# Binder notebook: a nanobody on a PRC-barrel domain

The binder covers a patch of strands and loops on the target, a PRC-barrel domain containing protein. PRC-barrels are small β-barrel domains, best known from the photosynthetic reaction centre and from an RNA-processing protein. The patch is mixed: greasy side chains sit beside bare glycine backbone, with charged residues at the rim.

The target sequence, which may be one domain of a longer protein: MTVTFTDDDEGKVVVDASGNTLGLVTQIEGDTAYVDPDPSLTETIKADMGWADTESDEYTVDETAVETKASEKLHLRGNL

The binder is a single-domain antibody (nanobody) of 112 residues, and its starting sequence is: EVQLVESGGGLVQAGGSLRLSCVASGITISDNQMAWYRQPPGNERDWVATIYGLLVGYADSVKGRFTVSRDNAKNTLYLQMNSLEPEDTATYYCWDATNAIWGQGTLVTVSS

In silico complex, binder last:
């Protein structure tokens, strides 16, 4: 099932399927969440998320990448 | 029993600074996902800042002006608010996201 983003999802922590913290939602626009990445993430992990080498500093997650929404977290379908 | 008690609100002129405190009991704030929210008069609550371990993030409207921090020895969460503007006027709430507990709120009024 696909979740629906609302402005209430701002401030949620993003975690992967293994429970690793990936970042923090700073803004919701439509079906896209903008994410500040966790400073501990490696460049390899960022590349796997599609976040490597962006000059725009746009780190995003689509609704389709989310397995479930909790009150305080977004749980992604995949690892890393 | 978990309690969060905010303090430090008050009246301040635009351009001024204010530090809010949220004293926690029944939890150890360094272990928890903690946040600040604010509710402007007549509006819905808005997310302001989150701290969880080393992860810290801010709403765009406060980025560069507000800083969230904590003092683990005092089990206290802080919000340092600089360069305050009238649109920062709101009741500010401490939120323990891990336990889903809100504080009572502290009113900040920024006059022009």

Residues are numbered sequentially along each chain, not by an antibody scheme. Structures and binding outcomes here are all computed, none measured, so every statement about affinity is a prediction from a model.

In the starting model, three binder loops and one framework residue make the contact. From the first loop (CDR1), Gln33 lies against target Val13 and Glu72, and its side chain hydrogen-bonds to the backbone of Glu72 and to Lys73. From the second loop (CDR2), Thr50 hydrogen-bonds through its side chain to the backbone of Gly11 and rests on Leu24, Tyr52 covers Val13, and Leu55 nestles among Val13, Gly23 and Leu24. Framework Trp47 spans Glu10, Gly11, Leu24 and Thr26. From the third loop (CDR3), Ala97 sits against Glu72. Each mutant below is compared with the parent, the best design up to that point.

## 1. Val56→Ser

The replacement is in CDR2, where the parent's Val56 only grazes target Leu24. Serine is smaller and polar.

Versus the parent, Val56→Ser is predicted to bind far worse, and the parent stays. The model gives no reliable placement for the mutant, so no new contacts can be read. Losing a greasy side chain near Leu24 may contribute, but so light a contact does not explain so large a drop.

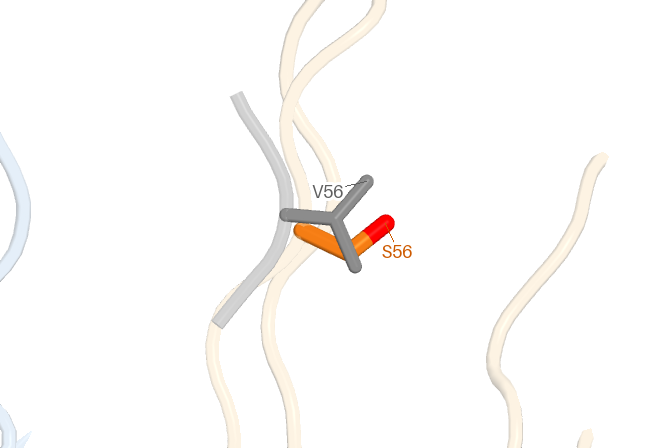
Val56→Ser laid onto the parent's pose, with the old side chain in gray and the new one in orange; no target residue, which would be blue, is close enough to be drawn. Only one of the repeated predictions is pictured each time, with dashes for its possible hydrogen bonds; the text counts only contacts that most of the models share.

## 2. Leu54→Asp

Also in CDR2, Leu54 lies at the edge of the interface and makes only slight contact with target Pro39. The replacement exchanges a greasy side chain for a negatively charged one.

Predicted affinity after Leu54→Asp stands above that of the parent, so this mutant becomes the new parent. Asp54 touches Pro39 as lightly as leucine did, and the contacts do not explain the gain. What can be inferred is modest: leucine's greasy surface was doing little here.

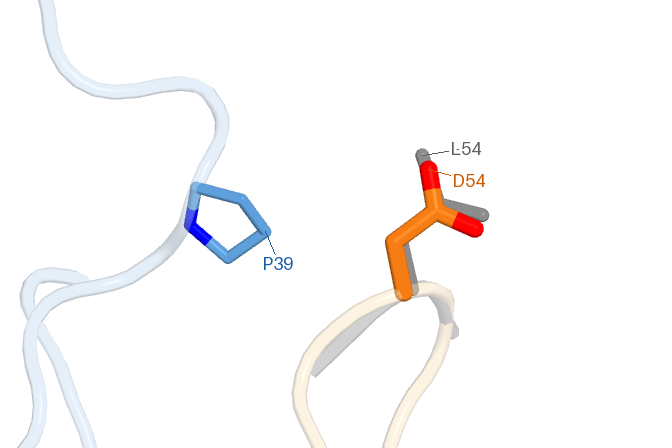
Leu54→Asp beside target Pro39.

## 3. Gln33→Glu + Tyr52→Thr + Leu55→Met

Three contact residues change together. Gln33 touches Val13 and Glu72 and hydrogen-bonds to the Glu72 backbone and to Lys73; Tyr52 covers Val13; Leu55 sits among Val13, Gly23 and Leu24. The mutant brings a negative charge, a much smaller polar side chain and a flexible greasy one.

Affinity of the binder for the target following these replacements, with the parent as reference, is predicted to decrease sharply. The parent stays. No trustworthy pose emerges, so the new contacts are unknown. One plausible contributor is the loss of tyrosine's broad aromatic ring over Val13, but the trial cannot divide the blame among the three.

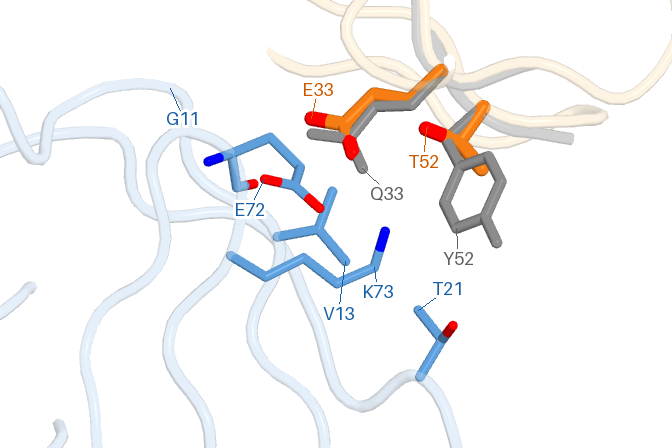
Gln33→Glu and Tyr52→Thr laid onto the parent's pose, near target Gly11, Val13, Thr21, Glu72 and Lys73.

## 4. Gln33→Val + Gly57→Ala + Thr98→Asn

Gln33 has the contacts just described, including its two hydrogen bonds. Gly57, in CDR2, grazes Leu24, and Thr98, in CDR3, has no lasting contact with the target. Valine cannot replace glutamine's side-chain hydrogen bonds; alanine adds one methyl group; asparagine is polar and slightly larger than threonine.

Taken as a set, these replacements may well let the binder hold the target more tightly than the parent does, according to the model. The triple mutant becomes the parent. Val33 still covers Val13 and Glu72, Ala57 now rests firmly on Leu24, and Asn98 reaches Glu72. Elsewhere, Thr50 adds packing against Gly11, and the backbone of Ala97 hydrogen-bonds to Ser71. Leu55 leaves Val13 and Gly23 but gains Asp38, keeping Leu24. The likely reason is that closer packing outweighs the lost hydrogen bonds, though no single replacement can claim the gain.

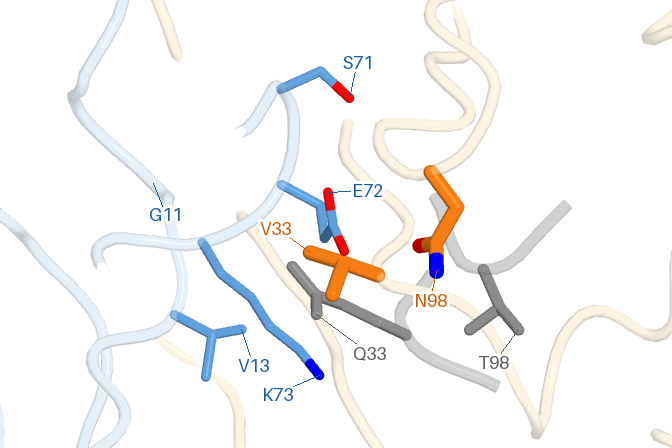
Gln33→Val and Thr98→Asn near target Gly11, Val13, Ser71, Glu72 and Lys73.

## 5. Ala97→Met

Ala97, in CDR3, touches Glu72 with its small side chain while its backbone hydrogen-bonds to Ser71. Methionine is much longer and greasier.

With Ala97→Met in place, the binder is expected to underperform the parent, which stays. Yet the contacts grow: Met97 keeps Glu72 and the backbone bond to Ser71 and adds Gly11 and Lys12, while the backbone of Asn98 also bonds to Ser71. The contacts therefore do not explain the loss. Perhaps the bulkier side chain costs more to accommodate than its extra touches repay.

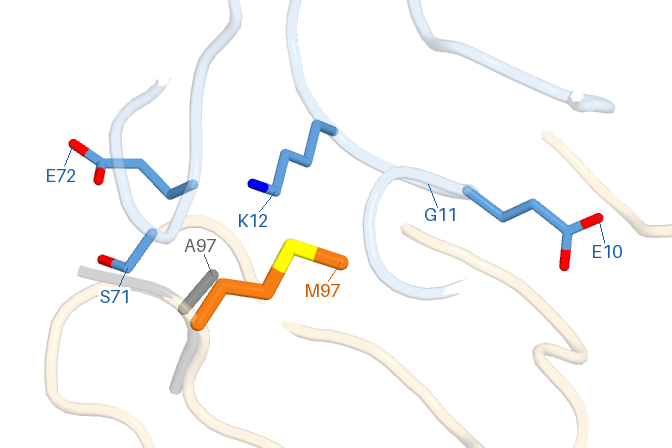
Ala97→Met near target Glu10, Gly11, Lys12, Ser71 and Glu72.

## 6. Tyr52→Val + Leu55→Phe + Asn98→Leu

Tyr52 covers Val13, Leu55 rests on Leu24 and Asp38, and Asn98 lies against Glu72. The mutant has a smaller greasy residue at 52, an aromatic ring at 55 and a greasy side chain in place of a polar one at 98.

Versus the parent, this triple mutant is predicted to bind far worse, and it is set aside. Phe55 spreads widely, over Gly23, Leu24, Asp36, Pro37, Asp38 and Pro39. But Val52 only skims Val13, Thr21 and Leu24, and Leu98 finds no lasting partner. Other contacts go too: Val33 with Glu72, Thr50's packing on Gly11, and the Ala97 backbone bond to Ser71. The inference is that phenylalanine's broad contact does not make up for what is lost around it.

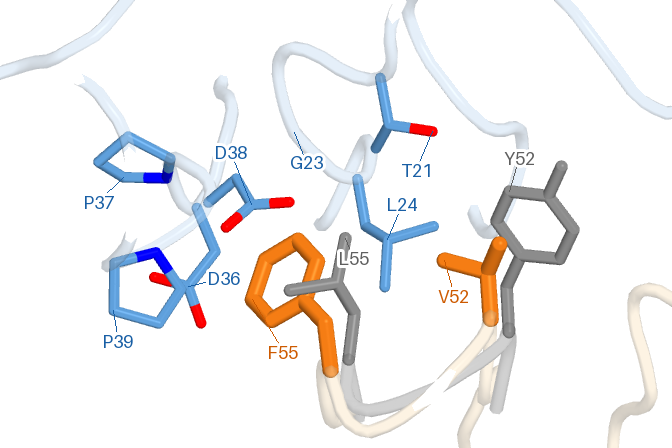
Leu55→Phe and Tyr52→Val near target Thr21, Gly23, Leu24, Asp36, Pro37, Asp38 and Pro39.

## 7. Tyr52→Asp + Ala97→Arg

Tyr52 provides the aromatic cover over Val13; Ala97 touches Glu72 and holds Ser71 through its backbone. One replacement introduces a negative charge, the other a long positive side chain.

Predicted affinity after Tyr52→Asp + Ala97→Arg stands far below that of the parent, which remains in place. The modelled complex is too uncertain to show where either side chain goes. A charged aspartate is a poor stand-in for an aromatic ring against greasy Val13, which may be part of the reason; the share owed to Arg97 is unknown.

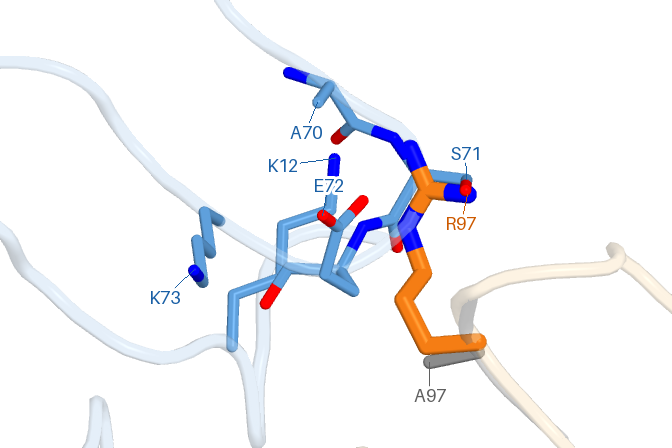
Ala97→Arg laid onto the parent's pose, near target Lys12, Ala70, Ser71, Glu72 and Lys73.

## 8. Thr50→Leu + Val56→Phe

Both replacements are in CDR2. The side chain of Thr50 hydrogen-bonds to the backbone of Gly11 and packs against Gly11 and Leu24. Val56 lightly touches Leu24 and Asp36. Both new residues are larger and greasy.

Affinity of the binder for the target following this double replacement, with the parent as reference, is predicted to fall steeply. The parent is kept. The model does not settle on a dependable pose. Leucine cannot make threonine's side-chain hydrogen bond, a likely cost, but the pair is not separated here.

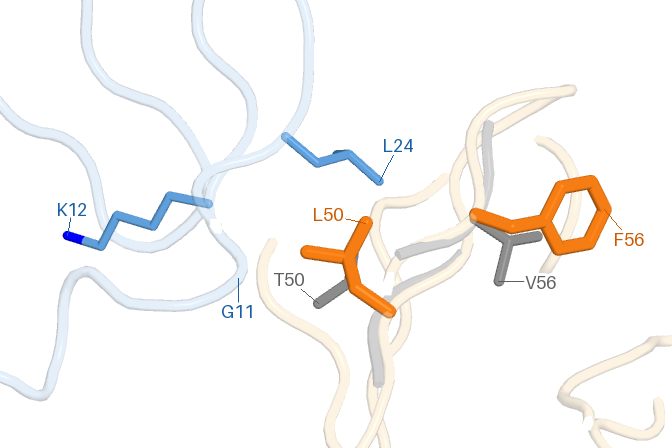
Thr50→Leu and Val56→Phe laid onto the parent's pose, near target Gly11, Lys12 and Leu24.

## 9. Gly53→Asp + Ala100→Arg

Gly53, in CDR2, and Ala100, in CDR3, both lack a steady contact with the target. The mutant places a negative charge at the first and a long positive side chain at the second.

Taken together, the two replacements may well make the binder hold the target more tightly than the parent, the model suggests. The double mutant becomes the parent. Arg100 now lies against Ser71, while Asp53 still has no steady partner. Arginine's greater reach is the likely source of the new contact, but a contribution from Asp53 cannot be excluded.

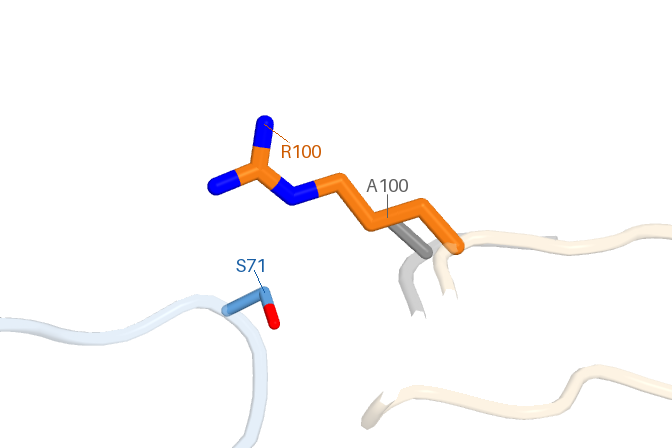
Ala100→Arg beside target Ser71.

## 10. Tyr52→Asp + Ala97→Thr

Tyr52 still covers Val13, and Ala97 still pairs its Glu72 contact with a backbone bond to Ser71. Aspartate removes the ring; threonine is a modest, polar enlargement of alanine.

With both replacements in place, the binder is predicted to underperform the parent by a wide margin, and the parent stands. No new contact can be assigned with confidence. Again, a charge where Val13 had an aromatic partner is a plausible cause, with Thr97's effect unresolved.

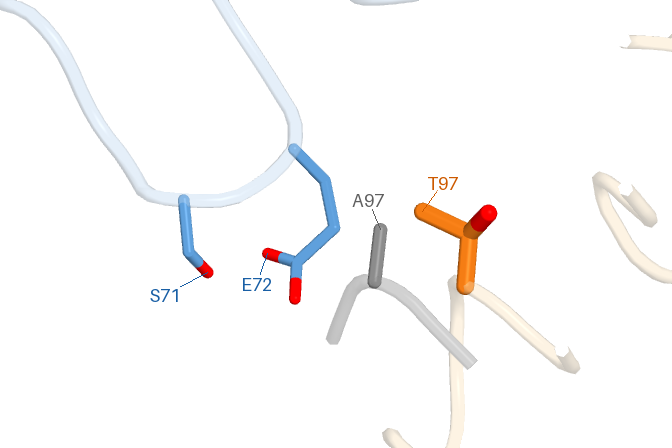
Ala97→Thr near target Ser71 and Glu72.

## 11. Tyr52→Gln + Ala57→Leu + Asn98→Leu

Tyr52 rests on Val13, Ala57 on Leu24 and Asn98 on Glu72. Here the aromatic residue becomes a polar one, the small alanine a bulky leucine, and the polar asparagine a greasy leucine.

Versus the parent, the triple mutant is predicted to bind far worse; it is not carried forward. Its placement on the target is unresolved. Glutamine lacks the aromatic surface that covers Val13, which may matter, but any of the three could be responsible.

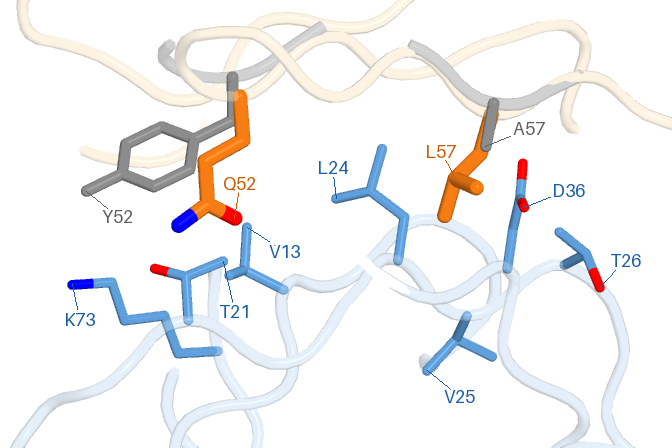
Ala57→Leu and Tyr52→Gln laid onto the parent's pose, near target Val13, Thr21, Leu24, Val25, Thr26, Asp36 and Lys73.

## 12. Thr50→Leu + Leu55→Glu + Ala57→Arg

All three sites are in CDR2 and all touch Leu24. Thr50 also bonds to the Gly11 backbone, and Leu55 also meets Asp38. The mutant loses a hydroxyl group at 50 and gains a negative charge at 55 and a positive one at 57.

Predicted affinity after this set of replacements stands far below that of the parent, which is retained. The model offers no firm pose to inspect. Glu55 would place a negative charge near greasy Leu24 and negative Asp38, a likely mismatch, though not one shown to act alone.

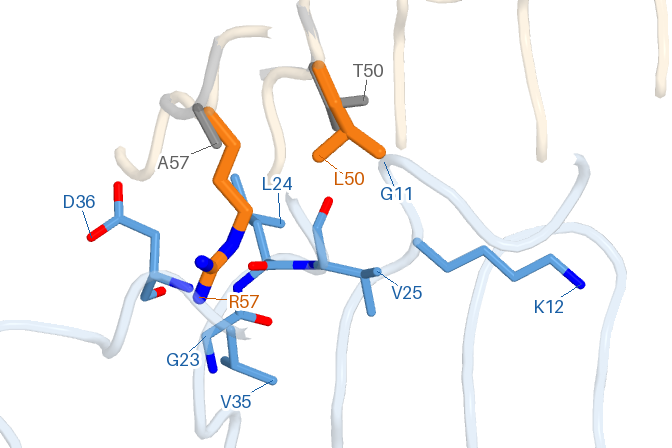
Ala57→Arg and Thr50→Leu laid onto the parent's pose, near target Gly11, Lys12, Gly23, Leu24, Val25, Val35 and Asp36.

## 13. Ala57→Leu + Ala97→His

Two alanines in contact with the target are enlarged. Ala57 rests on Leu24; Ala97 touches Glu72 and holds Ser71 through its backbone.

Affinity of the binder for the target following Ala57→Leu + Ala97→His, with the parent as reference, is predicted to drop severely. The parent remains. The new contacts stay undetermined. Since leucine is greasy, like Leu24 itself, excess size is a more natural suspicion than polarity at 57; at 97, histidine changes both.

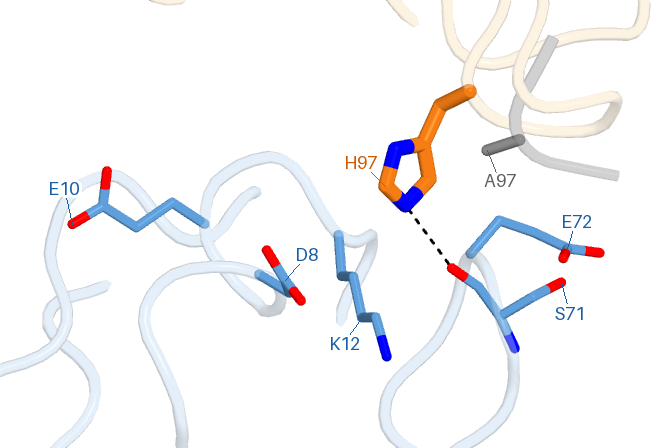
Ala97→His near target Asp8, Glu10, Lys12, Ser71 and Glu72.

## 14. Val33→Pro + Arg100→Glu

Val33 covers Val13 and Glu72; Arg100 lies against Ser71. Proline is rigid, and glutamate reverses the charge at 100.

Taken together, these replacements may well leave the binder holding the target far less tightly than the parent, by the model's estimate. The parent stays. The binder shifts on the target. Pro33 keeps Val13 but not Glu72, and Glu100 forms a salt bridge with Lys73. Tyr52 gains Thr21 and Trp95 gains Glu72, while the Ala97 backbone bond to Ser71 and Asn98's contact with Glu72 disappear. The new salt bridge apparently does not repay the disruption.

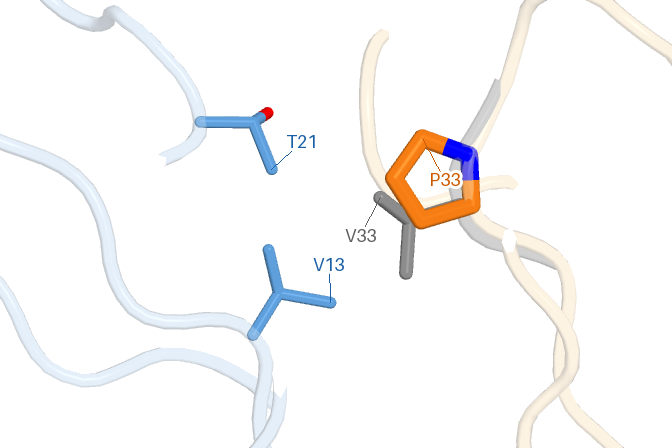
Val33→Pro, with the old binder laid onto the new pose, near target Val13 and Thr21.

## 15. Arg100→His

Only Arg100 changes, the CDR3 residue resting on Ser71. Histidine is shorter, aromatic and mostly uncharged at neutral pH.

With Arg100→His in place, the binder is predicted to fall short of the parent, which is kept. His100 still lies against Ser71 and even adds a hydrogen bond to it, so the contacts do not explain the loss. Arginine's full positive charge may be worth something at this rim.

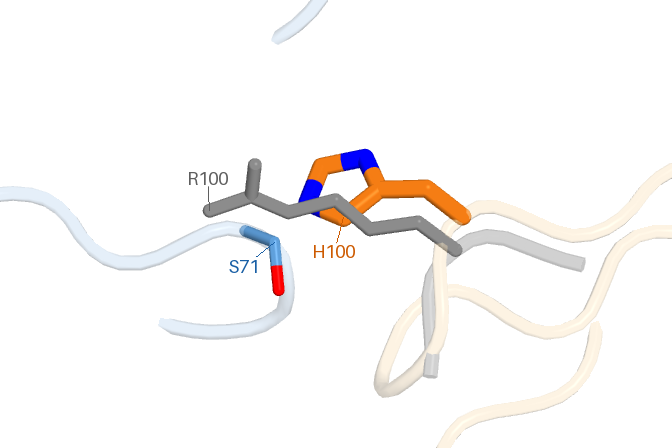
Arg100→His beside target Ser71.

## 16. Thr50→Ile + Tyr52→Ser + Val56→Asp

Thr50 bonds to the Gly11 backbone and packs on Gly11 and Leu24; Tyr52 covers Val13; Val56 skims Leu24 and Asp36. The mutant places a greasy residue, a small polar one and a negative charge at these sites.

Versus the parent, this set is predicted to bind far worse, and the parent stands. No pose is clear enough to interpret. Isoleucine, about threonine's shape but without its hydroxyl, cannot keep the side-chain bond to Gly11; that is one likely loss among three changes.

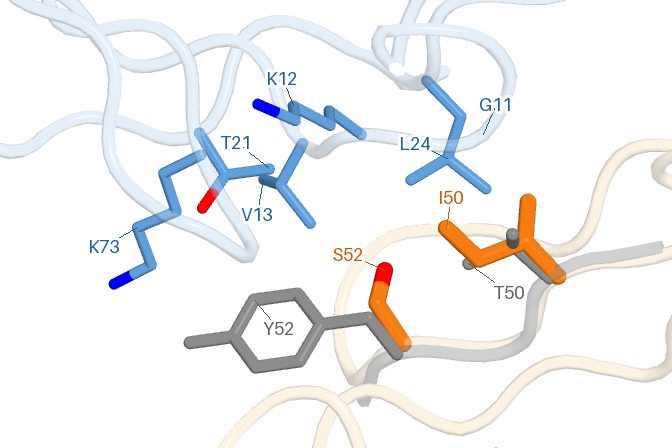
Thr50→Ile and Tyr52→Ser laid onto the parent's pose, near target Gly11, Lys12, Val13, Thr21, Leu24 and Lys73.

## 17. Val33→His + Ala57→Gly + Ala97→Lys

Val33 touches Val13 and Glu72, Ala57 rests on Leu24, and Ala97 touches Glu72 with its backbone bonded to Ser71. The mutant has a larger polar ring, no side chain and a long positive one, in that order.

Predicted affinity after the triple replacement stands far below that of the parent, which is unchanged. The contacts cannot be read from so uncertain a model. Glycine gives up the methyl group that met Leu24, a possible but unisolated part of the loss.

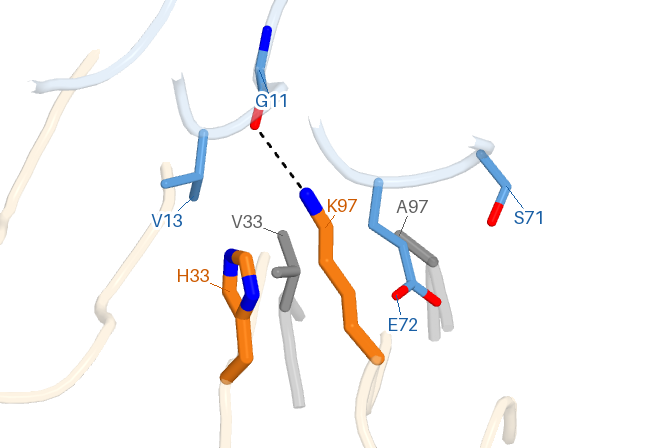
Ala97→Lys and Val33→His near target Gly11, Val13, Ser71 and Glu72.

## The best design

The best design is the parent that emerged from mutant 9. It differs from the start by Gln33→Val, Gly53→Asp, Leu54→Asp, Gly57→Ala, Thr98→Asn and Ala100→Arg, and is predicted to bind far better than the starting design.

Its sequence: EVQLVESGGGLVQAGGSLRLSCVASGITISDNVMAWYRQPPGNERDWVATIYDDLVAYADSVKGRFTVSRDNAKNTLYLQMNSLEPEDTATYYCWDANNRIWGQGTLVTVSS

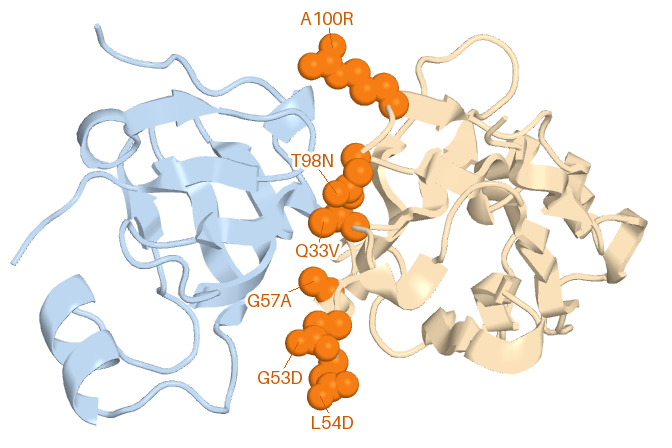
The whole final complex, with the target in pale blue, the binder in pale orange and the side chains that differ from the start as orange spheres.

## What this target wants from a binder

The predictions favor a compact, mostly greasy centre. Position 33 does best with valine against Val13 and Glu72; glutamate, proline and histidine appear only in losing combinations. Position 52 favors tyrosine over Val13: no set that replaced it, whether with small, polar, charged or greasy residues, kept the parent's predicted affinity. Leucine suits 55, beside Leu24 and Asp38, and even phenylalanine's wider contact came with a loss. None of the replacements at 52 or 55 was tried alone, so their individual costs remain open.

Position 50 favors threonine, small enough to pack and able to bond to the Gly11 backbone; the sets with leucine or isoleucine there all fell. At 56, valine is worth keeping, since serine alone was costly, even though the contacts do not say why. At 57, alanine seems to fit Leu24, with glycine, leucine and arginine all found in losing sets. Trp47 also spans Glu10, Gly11 and Thr26, but it was never varied.

In CDR3, the predictions favor a small residue at 97, where methionine alone was worse despite extra contacts. They favor asparagine at 98, near Glu72, and arginine at 100, on Ser71, where histidine alone was worse. Aspartate is accepted at 53 and 54 on the interface's edge, with the benefit isolated only at 54.

What to avoid is charge or lost aromatic surface over Val13, bulk at 57 and 97, and trust in contact-gathering for its own sake: several mutants gained contacts and were still predicted to bind less well.